Side-chain replacements in a nanobody modelled against a bacterial A/B barrel protein

The starting design was a 124-residue nanobody (VHH) with no reliably predicted position on its target, a bacterial stress-response A/B barrel domain-containing protein. All structures and all reported effects on binding came from computation, not experiment.

Target sequence: MKSITVQIQPEKSPGIDLARLTELFTALAGRAELVQHHAFDSGTDGGADFNFTFGTRNAGELWRAIVDLIYQAPEHKTHMASASMAMCSGESGWYAYIQLFHRDPSVPVVSAPGI

Starting nanobody sequence: QVQLQESGGGLVQAGGSLKLSCTASGLVRDLGALGWFRQIARKKREFVASINFFGRTINYLDSVKGRFIISRDDAKNTLYLQMNSLKPEDTAVYYCAAKESFSSGLPVEEFEYWGQGTQVTVSS

Backbone model:
């Protein structure tokens, strides 16, 4: 089983609607065909961060759902581009995470369905 | 479940160097952050250095910045702490720690897995 984590640092995009995004992530977590378990947490060192983690047997479909619901939504798109990062658990080792999205465009990402 | 084992502690003269190692085993692919903490006698355990794998962030305690270097060897599931220009006030038990969360939090309470510690003693 793989996991996808989306991290939002709301201070990097003033006006981001974190409450609405949390509602969308919560609704996504209720889709049992895509999400087997979830964990949401937050931290404050170096600025606020909010982490939305989903356990899934189908990471490609889950990531596409996240992209369609949140990253392509006009009201969230610009905020997510400035304030978010996303990673998928890898195949092996403790450092094998796959970068799905990064607010710094120079960071390489993997968006192909084979994840 | 993750097991952590430190090694590399010992006695060294002020100005000297030591390299600590921490080998991890178990479900290590689920870890979000790794770090080093230390406990100076009769004080609370304090943060020394960390790697958070989300965004590849490295943090140091201000008093060790520039002297200590955290690094890792992915093939060996091993975390390192290179300690240079050691001072008597660096004398402590050093602990390797890990957490599953990617949160940026560094307080000791956020770390779920701990090694047994390795003693570093810096003589004047």
């Amino acid at each position: 089983m793989k996991s996808i984590t989306v991290q939002i640092q709301p201070e990097k995009s003033p006006g981001i609607d974190l409450a609405r995004l949390t509602e969308l992530f919560t609704a996504l977590a209720g889709r049992a065909e895509l999400v087997q378990h979830h964990a949401f947490d937050s931290g404050t060192d170096g600025g606020a961060d909010f982490n939305f983690t989903f356990g899934t047997r189908n990471a490609g479909e889950l990531w596409r759902a996240i992209v369609d619901l949140i990253y392509q939504a006009p009201e969230h798109k610009t905020h997510m581009a400035s304030a978010s990062m996303a990673m998928c658990s890898g195949e092996s080792g403790w450092y094998a995470y796959i970068q799905l999205f990064h607010r710094d465009p120079s960071v390489p990402v993997v968006s192909a369905p084979g994840i | 479940q993750v097991q952590l084992q430190e090694s590399g502690g010992g006695l060294v003269q002020a100005g000297g160097s030591l390299k600590l190692s921490c080998t991890a085993s178990g479900l290590v692919r689920d870890l979000g952050a790794l770090g080093w903490f230390r406990q100076i006698a009769r004080k609370k355990r304090e943060f020394v250095a960390s790697i958070n794998f989300f965004g590849r962030t490295i943090n140091y305690l201000d008093s060790v910045k520039g002297r200590f270097i955290i690094s890792r060897d992915d093939a060996k599931n091993t975390l390192y702490l290179q300690m240079n220009s050691l001072k008597p006030e660096d004398t402590a038990v050093y602990y390797c720690a890990a957490k599953e969360s990617f949160s940026s939090g560094l307080p000791v309470e956020e770390f779920e897995y701990w090694g047994q510690g390795t003693q570093v003693t810096v003589s004047s």

Residues are numbered sequentially along each chain, not by an antibody scheme. Every replacement was in the nanobody, and each round was compared with the working design, the best obtained up to then.

In round 1, Phe54→Leu in CDR2 was expected to hurt binding. Neither version docked reliably, so no contact could explain the difference, and Phe54 stayed.

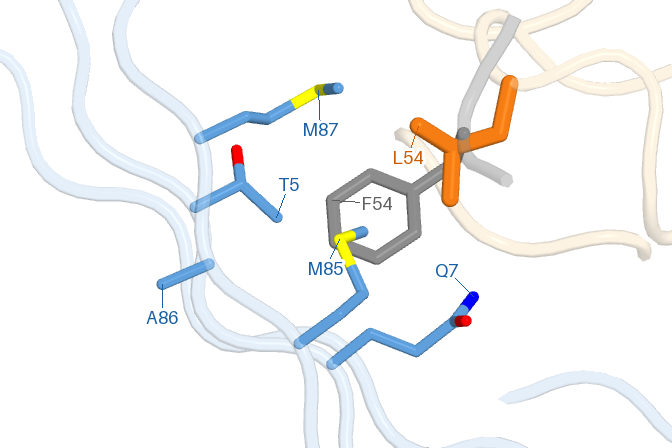
Phe54→Leu near target Thr5, Gln7, Met85 and Met87, with the old side chain gray, the new one orange and target residues blue. These views use one predicted model apiece and draw its polar contacts as dashes; the description keeps to bonds found in a majority of the models.

Round 2 introduced Leu31→Arg in CDR1, and the modelled interaction got weaker. A hydrophobic side chain had become a charged one, but with the pose still uncertain the cause was unclear. Leu31 was retained.

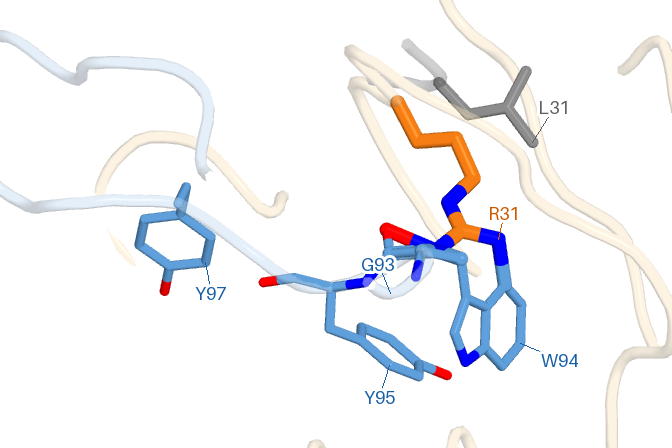
Leu31→Arg near target Trp94, Tyr95 and Tyr97.

Phe53→Leu in CDR2, in round 3, made little predicted difference and was not kept. Both versions lacked a dependable pose, so the round said little about this position.

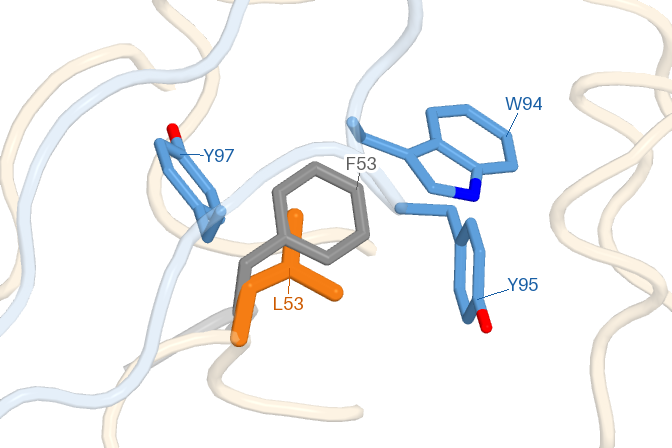
Phe53→Leu near target Trp94, Tyr95 and Tyr97.

With Gly55→Arg in CDR2, in round 4, the modelled interaction got stronger. The nanobody now took a defined position, in which Arg55 lay against the target's strand residue Asp49 and formed a salt bridge with it. This charge pair, impossible for glycine, probably helped anchor the loop. Arg55 entered the working design.

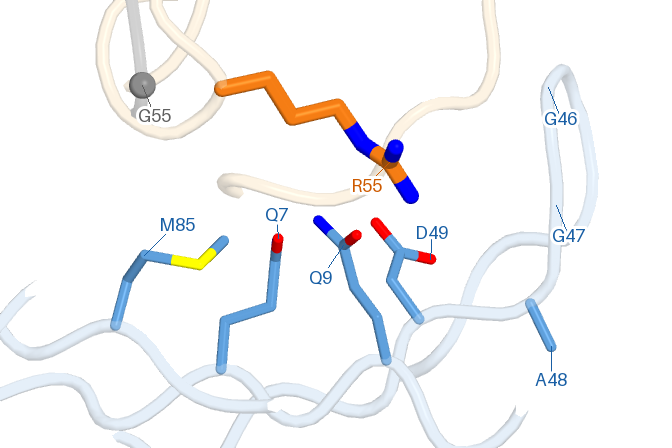
Gly55→Arg near target Gln7, Gln9 and Asp49.

Round 5 tested Arg55→Lys, which left predicted binding about the same. Lysine preserved the salt bridge and packing with target Asp49, and added contact with Gln9 and a hydrogen bond to the Gly47 backbone. Nanobody Ser103 also settled against target Ser42. Positive charge seemed to matter more than which residue supplied it, and Arg55 stayed.

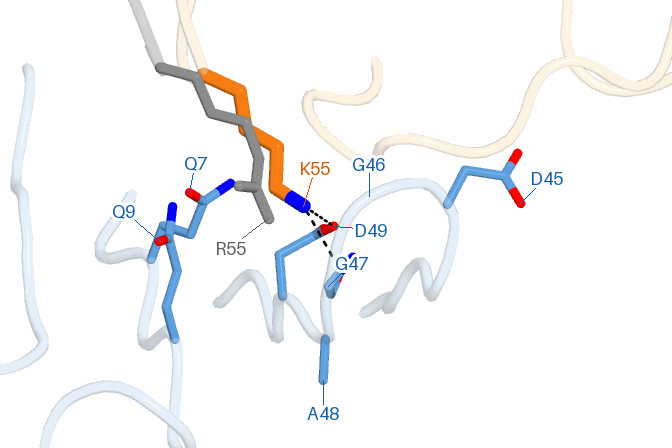
Arg55→Lys near target Gln9, Gly47 and Asp49.

Ser101→Thr in CDR3, in round 6, was expected to hurt greatly and was rejected. Serine had hydrogen-bonded to target Asp41, whereas the variant had no reliable pose. Since threonine retains a hydroxyl, its extra methyl group may have crowded the site or altered the loop.

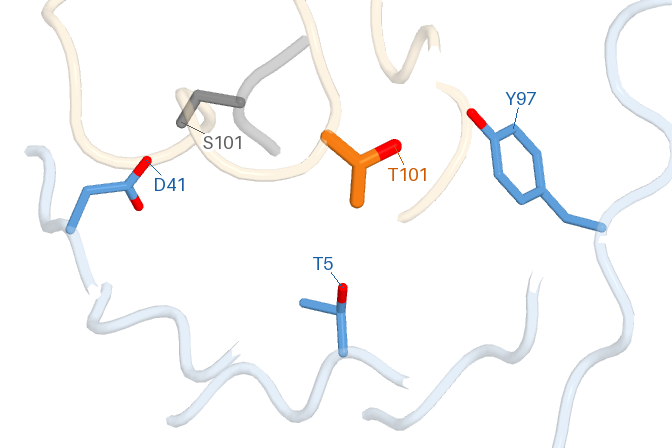
Ser101→Thr, overlaid on the earlier pose, near target Thr5, Asp41 and Tyr97.

In round 7, Phe102→Leu in CDR3 weakened the modelled interaction. Phenylalanine had rested on target Thr5, Met87 and Tyr97, with its backbone hydrogen-bonded to Gln7. With leucine, docking became uncertain, suggesting that a broad, flat ring covered this surface better. Phe102 was retained.

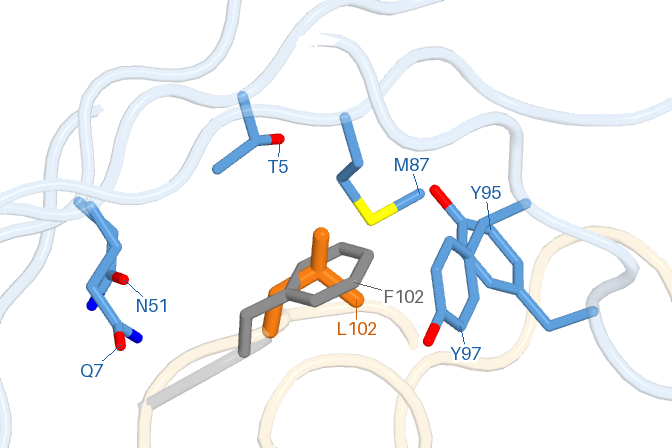
Phe102→Leu near target Thr5, Gln7, Met87 and Tyr97.

Round 8 made Gly32→Gln in CDR1, which was expected to hurt and was dropped. Glycine had only grazed target Tyr97, yet the variant lost its defined pose. There may have been little room for a side chain, or the loop may have needed glycine's backbone freedom.

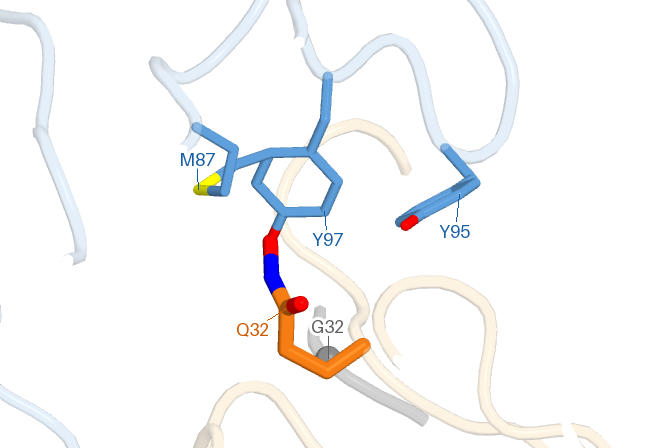
Gly32→Gln near target Met87, Tyr95 and Tyr97.

Round 9 combined Ser103→Tyr and Gly105→Leu in CDR3, and the modelled interaction got much weaker. Ser103 had lightly brushed target Asp41, Ser42, Gly43, Asp49 and Asn51, and Gly105 had just reached Asp45. The variant could not be placed reliably. Added hydrophobic bulk may have suited this polar patch poorly, but neither replacement could be blamed individually. Both were discarded.

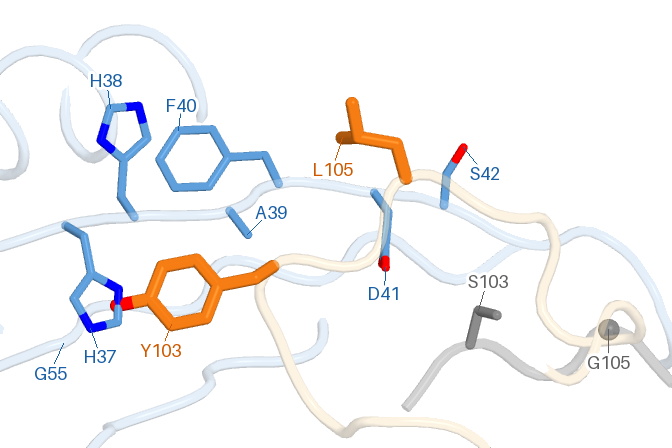
Ser103→Tyr and Gly105→Leu, overlaid on the earlier pose, near target Phe40, Asp41 and Ser42.

Round 10 repeated Phe54→Leu, now alongside Arg55, and it was expected to help greatly. Leucine gave up phenylalanine's contact with target Thr5, kept those with Gln7, Met85, Ala86 and Met87, and gained a backbone hydrogen bond to Gln99. Elsewhere, nanobody Arg29 traded a hydrogen bond to the target Met1 backbone for packing against Gly90 and Glu91. Nanobody Asp30 gained a hydrogen bond to target Ser89, and nanobody Phe53 lost contact with target Tyr95.

The smaller side chain probably let the nanobody seat better on the target's strands. The contrast with round 1 suggested that this benefit depended on Arg55. Leu54 was carried forward.

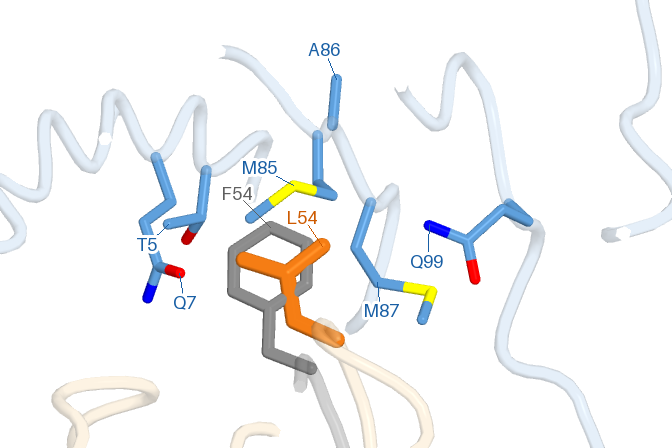
Phe54→Leu near target Gln7, Met85, Ala86, Met87 and Gln99.

In round 11, Ala33→Val in CDR1 strengthened the modelled interaction and was adopted. Neither residue touched the target consistently, so the effect was presumably indirect, perhaps through loop shape. Nanobody Arg29 gained backbone hydrogen bonds with target Gly90 and Tyr97 and packed against Ser92. Meanwhile, nanobody Asp30 lost its hydrogen bonds to target Ser3, Ser89 and the Gly90 backbone.

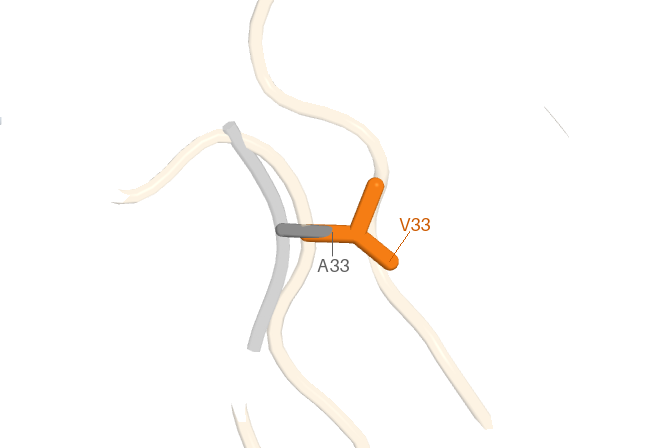
Ala33→Val, with no target residue close enough to be drawn.

The modelled interaction got far weaker with Ser104→His in CDR3, in round 12. Serine had lain against target Asp45 and hydrogen-bonded to the Thr44 and Asp45 backbones, as well as to Asp49. With histidine, no dependable pose remained. Its ring probably could not fit where the small hydroxyl had, and Ser104 stayed.

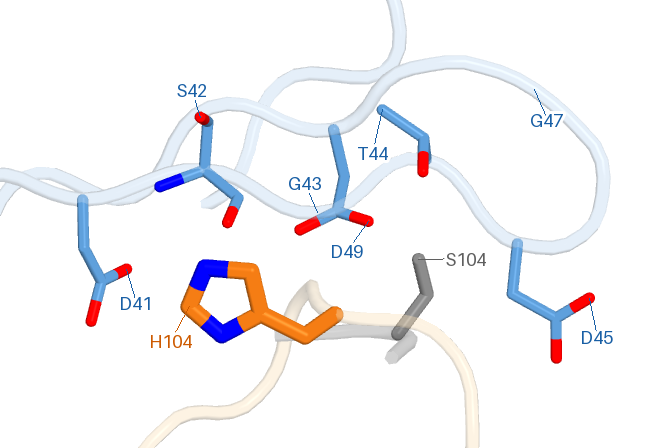
Ser104→His, overlaid on the earlier pose, near target Thr44, Asp45 and Asp49.

Round 13 tested Ser101→Phe, which was expected to hurt severely and was rejected. Phenylalanine could not reproduce serine's hydrogen bond to target Asp41, and docking became unreliable. Together with the threonine result, this pointed to a site with little tolerance for anything larger than serine.

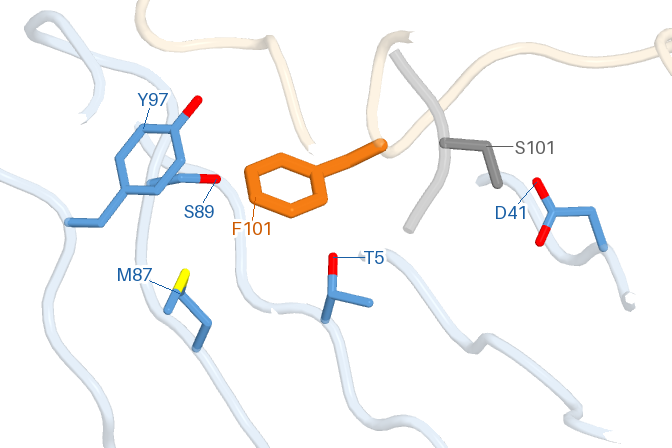
Ser101→Phe, overlaid on the earlier pose, near target Asp41, Met87 and Tyr97.

In round 14, Arg55→Tyr greatly weakened the modelled interaction. In the working design, arginine packed against target Gln7, paired with Asp49 and made a backbone hydrogen bond to His102, although it lay near the like charge of target Arg103. The tyrosine variant, like the earlier glycine version, had no settled pose. Both lacked the positive charge shared by arginine and lysine, which supported the importance of the salt bridge. Arg55 remained.

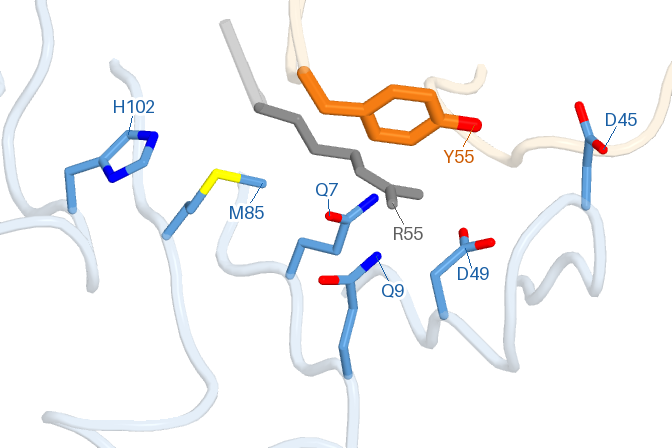
Arg55→Tyr near target Gln7, Asp49 and His102.

Round 15 paired Phe102→Tyr with Gly105→Arg, and together they were expected to help. Tyrosine preserved the ring's packing on target Thr5 and Met87 and the backbone hydrogen bond to Gln7. Where glycine had merely skimmed target Asp45, arginine formed a salt bridge with Asp41, hydrogen-bonded to the Ser42 backbone and lay against Gly43. Nanobody Val28 also gained contact with target Trp94. A basic residue plausibly suited this acidic patch, but the gain could not be assigned to either replacement alone. Both joined the working design.

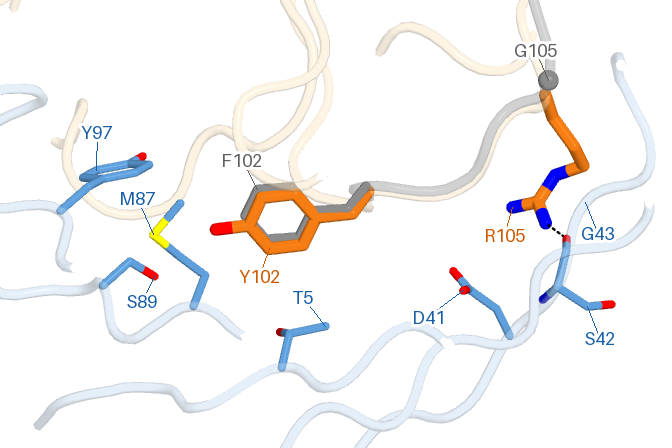
Phe102→Tyr and Gly105→Arg near target Thr5, Asp41, Ser42, Gly43 and Met87.

Phe53→Arg, in round 16, was expected to hurt substantially. Arginine still packed against target Trp94 and Tyr97, and even added a hydrogen bond to the Trp94 backbone. However, nanobody Arg29 lost contact with target Ser92, and Leu54 lost its backbone hydrogen bond to target Gln99. A flexible, charged side chain probably fitted this aromatic patch less well than a hydrophobic one and disturbed neighbouring contacts. Phe53 was kept.

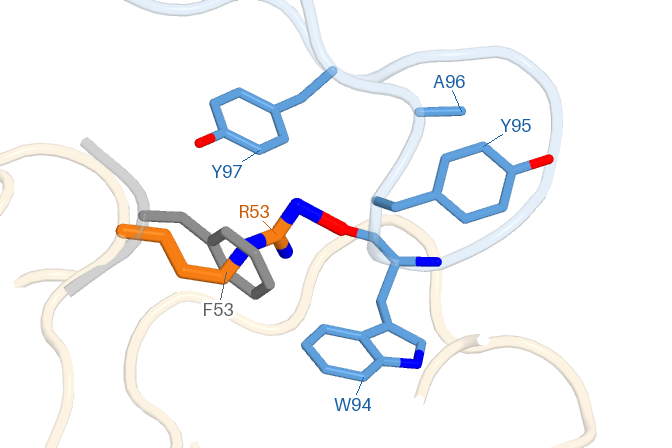
Phe53→Arg near target Trp94, Tyr95 and Tyr97.

In round 17, Arg105→Lys left the modelled interaction essentially unchanged. Lysine still lay against target Gly43 but lost the salt bridge to Asp41 and the hydrogen bond to the Ser42 backbone. Those two bonds therefore appeared dispensable, and Arg105 stayed in place.

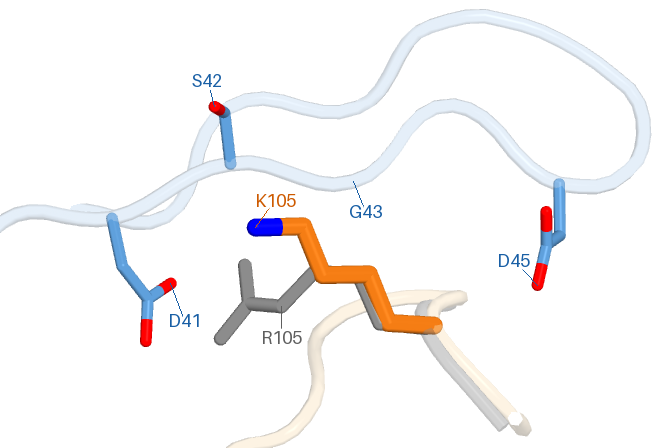
Arg105→Lys near target Asp41, Ser42 and Gly43.

The best design overall was that of round 15, carrying Ala33→Val, Phe54→Leu, Gly55→Arg, Phe102→Tyr and Gly105→Arg. It had a confidently predicted interface, and its modelled interaction was far stronger than that of the starting design.

Final nanobody sequence: QVQLQESGGGLVQAGGSLKLSCTASGLVRDLGVLGWFRQIARKKREFVASINFLRRTINYLDSVKGRFIISRDDAKNTLYLQMNSLKPEDTAVYYCAAKESYSSRLPVEEFEYWGQGTQVTVSS

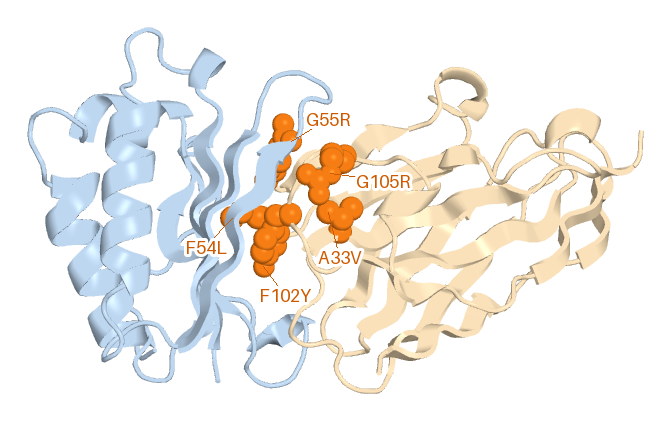
The whole final complex, with the target pale blue, the nanobody pale orange and the side chains that differ from the start as orange spheres.

Overall, the predictions favored a positive charge, arginine or lysine, at nanobody position 55 to pair with target Asp49. With Arg55 present, they favored leucine at 54 against target Gln7 and Met85 to Met87, and an aromatic ring at 102 over target Thr5 and Met87. Along the acidic stretch from target Asp41 to Asp49, they favored small hydrogen-bonding serines at 101 and 104, and accepted either basic residue at 105.

At the other side of the interface, the predictions favored hydrophobic Phe53 against target Trp94 and Tyr97, with Val33 apparently acting indirectly. Nanobody Val28 and Leu34 and the framework residues Ala24, Asp74 and Asn77 also surrounded Trp94, while Arg29 held the target's Gly90 to Ser92 loop, though none of these was varied. The predictions disfavored larger side chains at 32, 101 and 104, arginine at 31 or 53, leucine at 102, the pairing of Tyr103 with Leu105, and loss of the charge at 55.